# Reading a Sushi Domain Surface: Phe108 and Its Neighbors

## The site and the starting design

The feature that stands out at this site is a phenylalanine on a target loop, touched by several binder side chains at once. The target is a Sushi domain-containing protein from Neoptera, and the binder is an 85-residue minibinder that meets it with two helices. Structures and binding outcomes alike are computed, not measured in a laboratory, so whether any of these designs really binds is unknown.

Target sequence: MSCIKPDRECPELAKPSLGSVDISGRHFGNRATYSCPVGYNVVGLQSRLCQADGNWAGAEPACKQDIFCLSPPTIEHARHSAFPEQATFDLDSTVQYHCHTGYVTNGFPRAKCLAIDGQASWYGPDIQCE

Starting binder sequence: SEEELFEAAFDLAMQRAGSRFSRRERRQFRRFFRQLFRRFMRRFRQEAAALLAQNDDEGEAERVARLLERELEKLIAIFLAILNP

In silico complex, binder last:
């Protein structure tokens, strides 16, 4: 008759290979919250809810090393907007390209640091200076 | 064919990006999108080859098709992300 207080406990969670998990409790409504070590980011859902059926929602997330791009691509006869001393670029950094004086600019002049499948890379530009 | 796939993906990407691009802008975007498309098709072929090398059978075609679909969505997402800084 008591349908508002399920008796089922979610199972204990194994320690992740990297980082840790902190569980507020093992009953319906409690959460398991994952943390990654310094230099790593959580990939996936950071928390899992203990469901009424006694199972943790979702899946264990992963810890991946912080990802960033190195220097933007060099384009012959062009310059870009990044400071010359900047060695690393955070995700979503955008760099604009301009051809040197005396050259005709053709193409798409932006590059952006983006991550696909946990790997950062520059996408763009598609510019020719002639 | 790969060219038909490119055309469909580019049309979809431009539809999602919105309207009112000049003819020059659309030409530049198409050229850039092809650069990205080649890059993503290389990624797809490498991953598809790995899947096929694992001697799987009846589920292979569906897994390869889902892989292609995911790679094309990543391609379009990257393209849109660069267009809107």
């Amino acid at each position: 008759m008591s349908c508002i207080k399920p008796d089922r406990e979610c199972p204990e969670l194994a320690k992740p290979s990297l980082g840790s998990v902190d569980i507020s409790g093992r009953h319906f409504g409690n959460r398991a919250t994952y943390s990654c070590p310094v230099g790593y980011n959580v990939v996936g859902l950071q928390s899992r809810l203990c469901q009424a059926d006694g199972n943790w929602a979702g899946a264990e997330p992963a810890c991946k090393q912080d990802i960033f791009c190195l220097s933007p691509p060099t384009i012959e006869h062009a310059r870009h907007s990044a400071f010359p001393e900047q060695a690393t670029f955070d995700l979503d950094s955008t760099v604009q390209y301009h051809c040197h004086t005396g050259y005709v600019t053709n193409g798409f002049p932006r590059a952006k640091c983006l991550a696909i499948d946990g790997q950062a890379s520059w996408y763009g530009p598609d510019i020719q200076c002639e | 064919s790969e060219e038909e796939l490119f055309e469909a993906a580019f049309d979809l990407a431009m539809q999602r990006a919105g309207s009112r691009f000049s003819r020059r802008e659309r030409r530049q975007f198409r050229r850039f999108f092809r650069q990205l498309f080649r890059r993503f098709m290389r990624r797809f072929r490498q991953e598809a080859a790995a899947l096929l090398a694992q001697n799987d059978d009846e589920g292979e075609a569906e897994r390869v098709a889902r892989l292609l679909e995911r790679e094309l969505e990543k391609l379009i997402a990257i393209f849109l992300a660069i267009l809107n800084p």

That phenylalanine is Phe108. In the starting model, the binder's Phe29 and Phe32 on helix 2 and Ile82 and Leu83 on helix 3 all pack against it. Beside it, the target's Leu114, Ile116 and Tyr123 form a nonpolar patch that meets the binder's Leu36, Phe40 and Ile78. Charge frames this core: binder Arg31 pairs with target Asp126, while binder Arg43 and Lys74 pair with target Asp117. Binder Arg39 hydrogen-bonds to target Ser121 and to the backbone of Trp122.

Each round below changes the best design so far and is compared with it.

## The binder loop and the Asp117 side

Round 1 is N55G, in a binder loop. The predicted effect is neutral, and the best design so far stays as it is. Asn55 has no steady contact with the target, and neither does Gly55. With nothing gained or lost at the interface, a flat result is unsurprising.

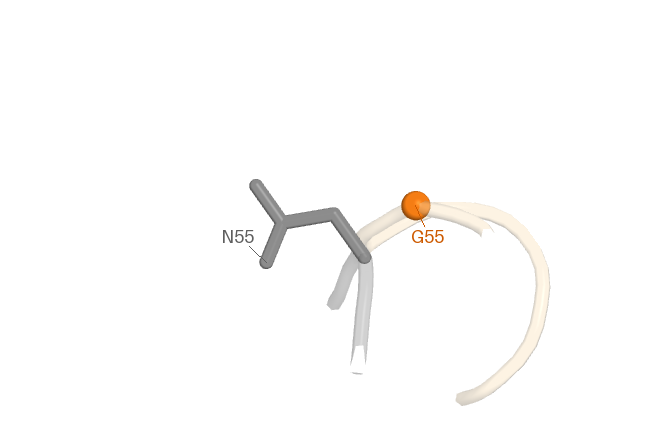
Close-up of N55G, old side chain in gray and new one in orange, with no target residue near enough to be drawn in blue. These views use one predicted model apiece and draw its polar contacts as dashes; the text goes by what most predictions agree on, which may be fewer bonds.

Round 2 is K74N, on helix 3. This mutation is predicted to weaken binding, so Lys74 stays. Lysine packs on target Ile116 and forms a salt bridge with target Asp117; asparagine keeps only the Ile116 contact. Binder Arg70 picks up a salt bridge with Asp117, but that does not rescue the prediction. The likely reason is that uncharged asparagine cannot replace lysine's positive charge beside an acidic residue.

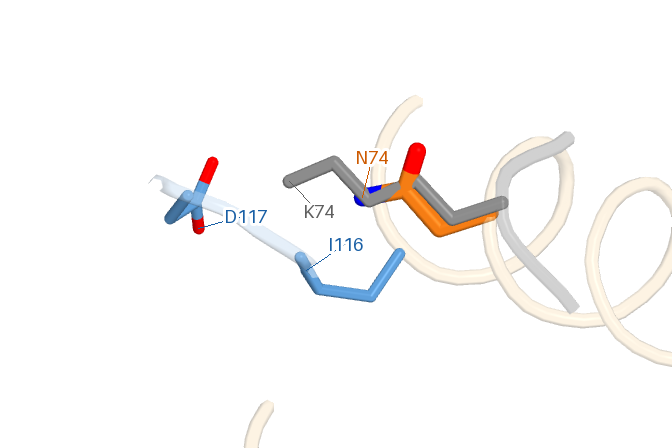
Close-up of K74N beside target residues Ile116 and Asp117.

Round 3 is R66A, also on helix 3. Predicted binding barely moves, and the mutation is not carried forward. Neither Arg66 nor Ala66 has a steady target contact. Elsewhere, binder Arg31 gains a hydrogen bond to the backbone of target Asp126, without a visible benefit in the prediction.

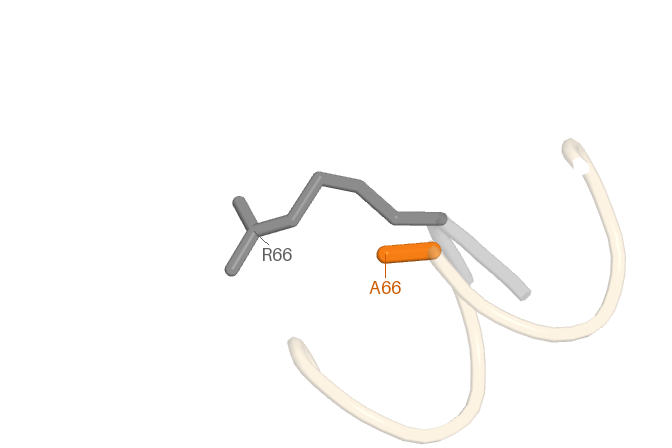
Close-up of R66A, with no target residue near enough to be drawn.

## The Phe108 pocket

Round 4 is I82V, on helix 3. The predicted effect is positive, and Val82 enters the best design so far. Isoleucine packs on target Phe108, Leu114 and Tyr123; valine keeps Phe108, trades the other two for Lys112, and retains its backbone hydrogen bond to Arg110. Binder Phe32 now also packs on Tyr123. Perhaps the smaller side chain, still nonpolar, lets its neighbors settle better.

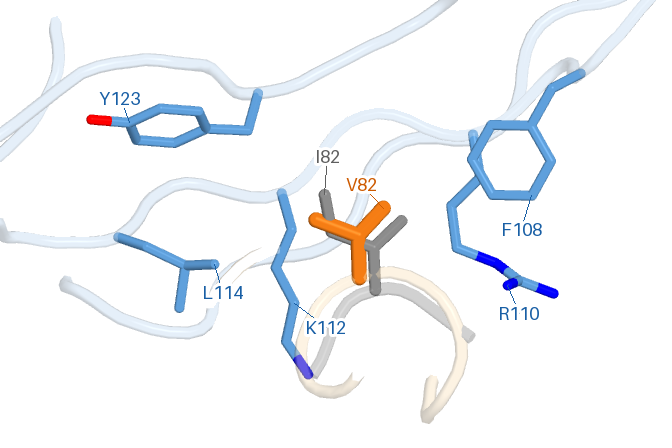
Close-up of I82V among target residues Phe108, Arg110, Lys112, Leu114 and Tyr123.

Round 5 is F29W, on helix 2. It is predicted to weaken binding, and Phe29 is kept. Both aromatic side chains pack on target Phe108, so the listed contacts do not explain the loss. Tryptophan's greater bulk may suit this spot less well, but that is only an inference.

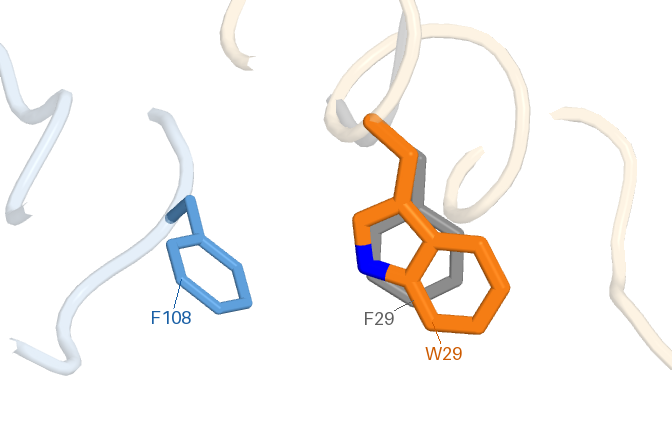
Close-up of F29W against target residue Phe108.

Round 6 is F32R, on helix 2. The predicted effect is strongly negative, and Phe32 stays. Phenylalanine packs on target Phe108, Tyr123, Gly124 and Asp126, and its backbone hydrogen-bonds to Asp126. With arginine, the model no longer places the binder with confidence, so there are no new contacts to compare. A charged side chain probably sits poorly against the two aromatics, even with acidic Asp126 nearby.

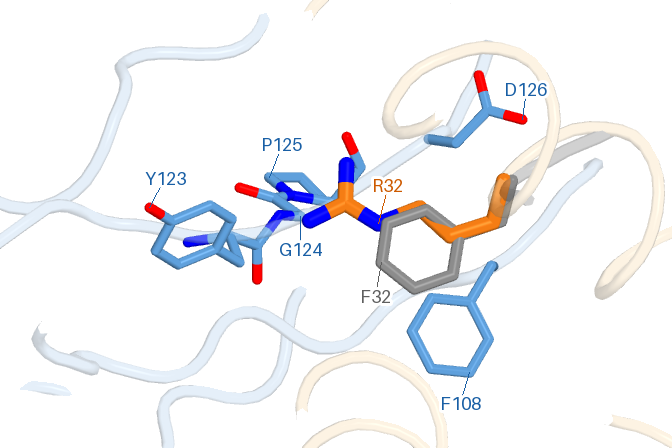
Close-up of F32R, laid onto the earlier design's pose, near target residues Phe108, Tyr123, Gly124, Pro125 and Asp126.

Round 7 is F32I, at the same position. Again binding is predicted to weaken greatly, and the mutation is set aside. Phe32 starts from the same contacts as before, and here too the model finds no trustworthy placement. Isoleucine is nonpolar, so charge cannot be the whole story at this position; losing the aromatic ring's size may matter, though the contacts cannot settle it.

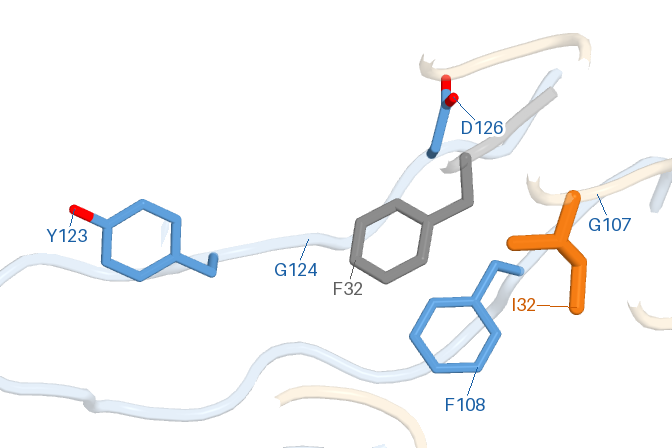
Close-up of F32I near target residues Gly107, Phe108, Tyr123, Gly124 and Asp126.

## Helix 2 over Tyr123

Round 8 is L36M. The mutation is predicted to weaken binding, so Leu36 remains. Both leucine and methionine make only marginal contact with target Tyr123 in these models. Elsewhere, binder Arg31 comes to pack on target Asp126, while binder Gln35 loses its hydrogen bond to the backbone of Pro125. That lost bond may contribute to the decline.

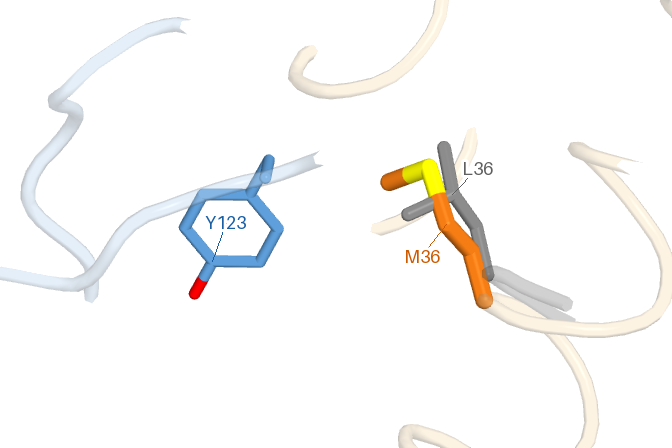
Close-up of L36M beside target residue Tyr123.

Round 9 is L36A. Here the predicted effect is strongly negative, and the best design so far is unchanged. Leucine's contact with target Tyr123 is slight to begin with, yet with alanine the model has no reliable pose at all. Alanine is much smaller, which probably leaves too little nonpolar surface here.

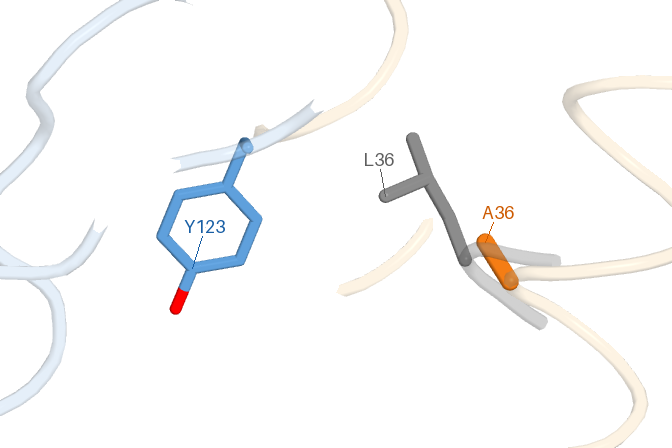
Close-up of L36A beside target residue Tyr123.

## Phe108 again, from both helices

Round 10 is F32L. It is predicted to strengthen binding, and Leu32 joins Val82 in the best design so far. Leucine packs on target Phe108 and Asp126 but gives up Phe32's contacts with Tyr123 and Gly124 and its backbone hydrogen bond to Asp126. Binder Gln28 now packs on Phe108, Val82 loses its backbone bond to Arg110, and binder Glu47 lies near like-charged Asp117. The contact list does not account for the gain, nor for why leucine succeeds where similarly sized isoleucine does not. Shape may matter here as much as size.

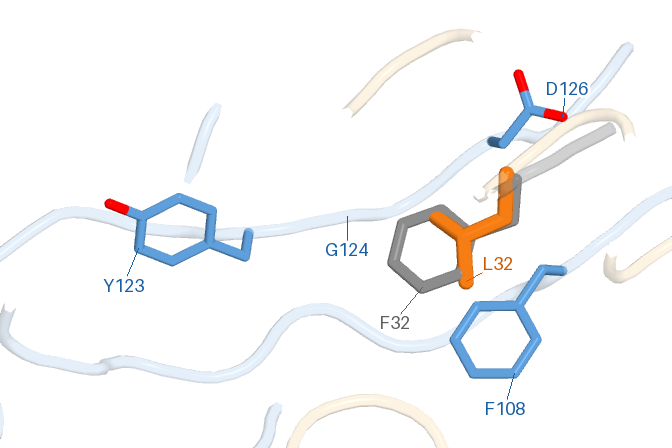
Close-up of F32L near target residues Phe108, Tyr123, Gly124 and Asp126.

Round 11 is L83I, on helix 3. The prediction is essentially unchanged, and Leu83 stays. Either side chain packs on target Phe108, and either residue's backbone hydrogen-bonds to Arg110. Binder Phe40 gains contact with Tyr123 as Gln28 loses Phe108. Two nonpolar residues of equal size seem interchangeable here.

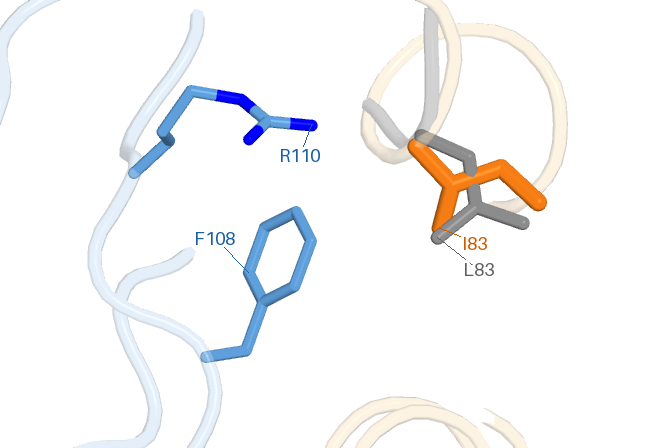
Close-up of L83I near target residues Phe108 and Arg110.

Round 12 is Q28D, on helix 2. No meaningful change is predicted, so Gln28 is retained. Glutamine packs on target Gly107 and Phe108 and hydrogen-bonds to the backbone of Gly107; aspartate keeps only the Gly107 packing. Those extra contacts apparently contribute little to the prediction.

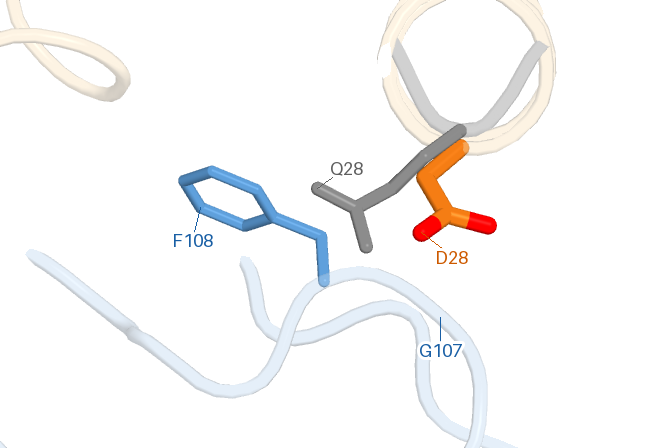
Close-up of Q28D near target residues Gly107 and Phe108.

## Tyr123 and the strands beside it

Round 13 is L36F. Its predicted effect is neutral, and leucine is kept. Both side chains pack on target Tyr123. Val82 regains its backbone hydrogen bond to Arg110, while Leu32 loses its contact with Asp126. A larger aromatic side chain seems acceptable here, as Tyr123 offers a suitable nonpolar face.

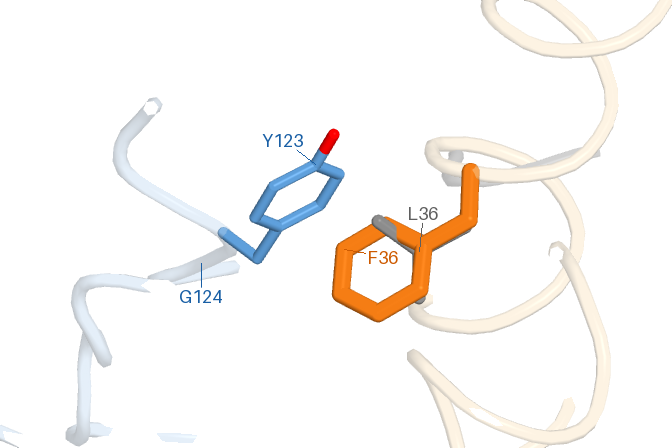
Close-up of L36F near target residues Tyr123 and Gly124.

Round 14 is I78W, on helix 3. Binding is predicted to weaken greatly, and Ile78 stays. Isoleucine packs on target Leu114, Ile116 and Tyr123; with tryptophan, the model gives no dependable placement. The much bulkier side chain is probably too large for this spot.

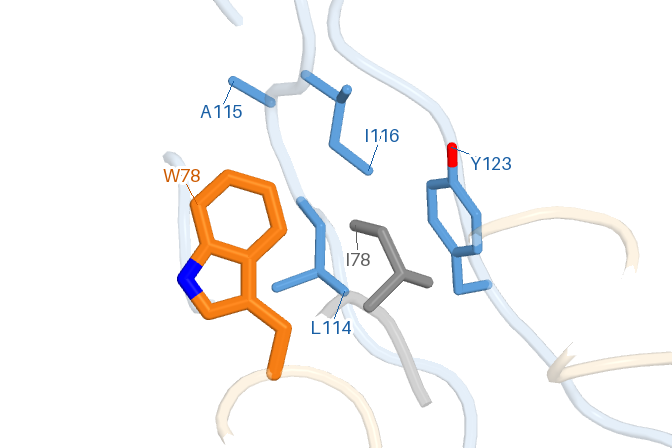
Close-up of I78W near target residues Leu114, Ala115, Ile116 and Tyr123.

## The loop edge at Gly107 and Asp126

Round 15 is Q28N. Predicted binding holds level, and the mutation is not adopted. Asparagine keeps glutamine's hydrogen bond to the backbone of target Gly107 and its packing there, but its shorter side chain no longer packs on Phe108. As with aspartate, losing that contact makes little predicted difference.

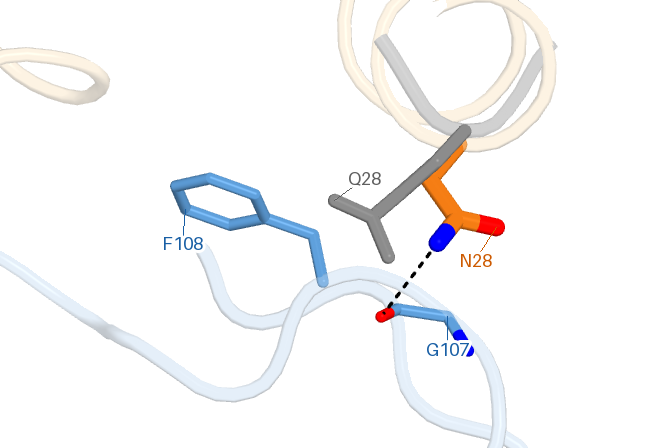
Close-up of Q28N near target residues Gly107 and Phe108.

Round 16 is R31N, on helix 2. The prediction shows no clear shift, and Arg31 remains. Arginine forms a salt bridge with target Asp126 and packs on Gln128; uncharged asparagine only grazes Asp126. Gln28 also loses its Phe108 contact. This salt bridge, at the edge of the contact list, seems to add little.

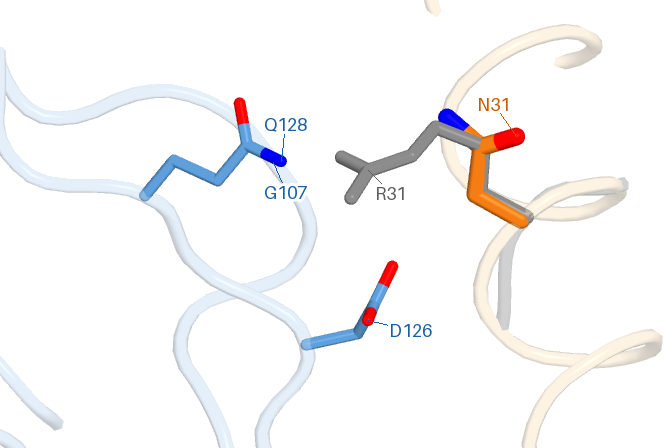
Close-up of R31N near target residues Gly107, Asp126 and Gln128.

## Tyr123 and Lys112

Round 17 is L36H. It is predicted to weaken binding, so Leu36 is kept. Histidine still packs on target Tyr123, but Leu32 loses its contact with Asp126. Since L36F loses that same contact without a penalty, histidine's polarity is the likelier problem.

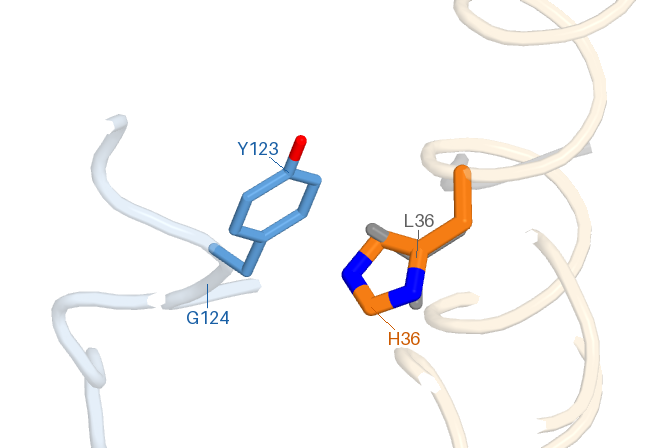
Close-up of L36H near target residues Tyr123 and Gly124.

Round 18 is N84D, in the loop after helix 3. The predicted effect is neutral, and Asn84 stays. Either residue's backbone hydrogen-bonds to target Lys112, so swapping the side chain leaves the listed contact intact.

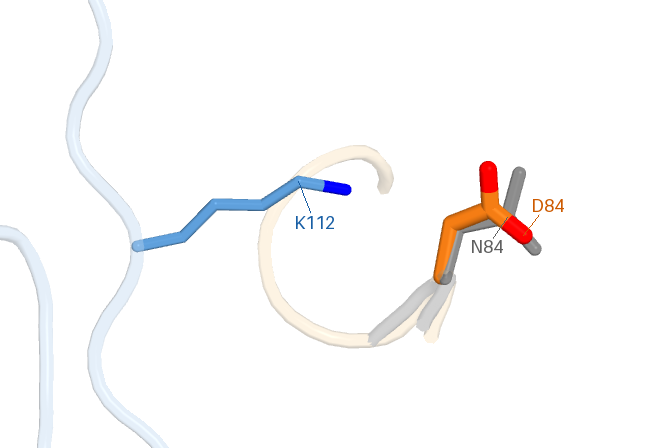
Close-up of N84D near target residue Lys112.

## The best design overall

The best design carries two mutations, I82V and F32L, and is predicted to bind far more strongly than the start.

Final binder sequence: SEEELFEAAFDLAMQRAGSRFSRRERRQFRRLFRQLFRRFMRRFRQEAAALLAQNDDEGEAERVARLLERELEKLIAIFLAVLNP

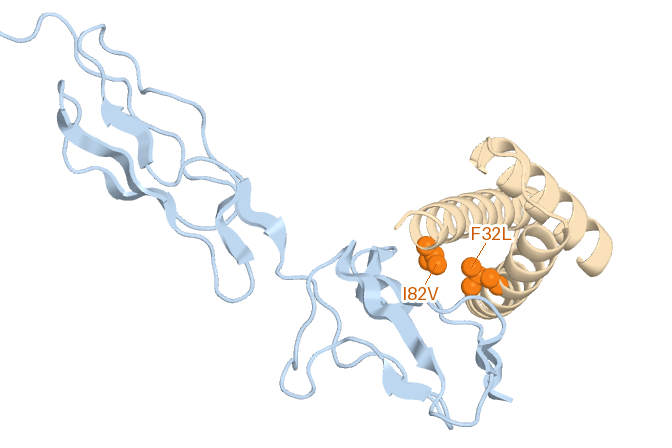
The whole final complex, with the target in pale blue, the binder in pale orange and the side chains that differ from the start as orange spheres.

## What this target wants from a binder

The predictions favor a nonpolar core around target Phe108 and Tyr123, with a close eye on side-chain shape. At position 32, leucine is preferred to phenylalanine, while isoleucine and arginine fare very badly. Position 82 favors valine over isoleucine, position 29 phenylalanine over tryptophan, and position 83 accepts leucine or isoleucine.

Over Tyr123, position 36 wants a sizeable nonpolar side chain: leucine and phenylalanine score level, while methionine and histidine do worse and alanine much worse. Methionine and alanine were tried before F32L, so this ranking spans two backgrounds. At position 78, isoleucine is best kept and tryptophan avoided.

Near Asp117, the predictions favor lysine over asparagine at position 74. Yet charge pairing is not uniformly valuable, since Arg31 can lose its salt bridge with Asp126 at no clear cost. Positions 28, 55, 66 and 84 tolerate the changes tried, so they offer freedom but little predicted gain.

Arg39 and Arg43 also make polar contacts in the final model, while Glu47 and Glu71 sit near like-charged Asp117. None of these four was varied, so their importance remains an open question.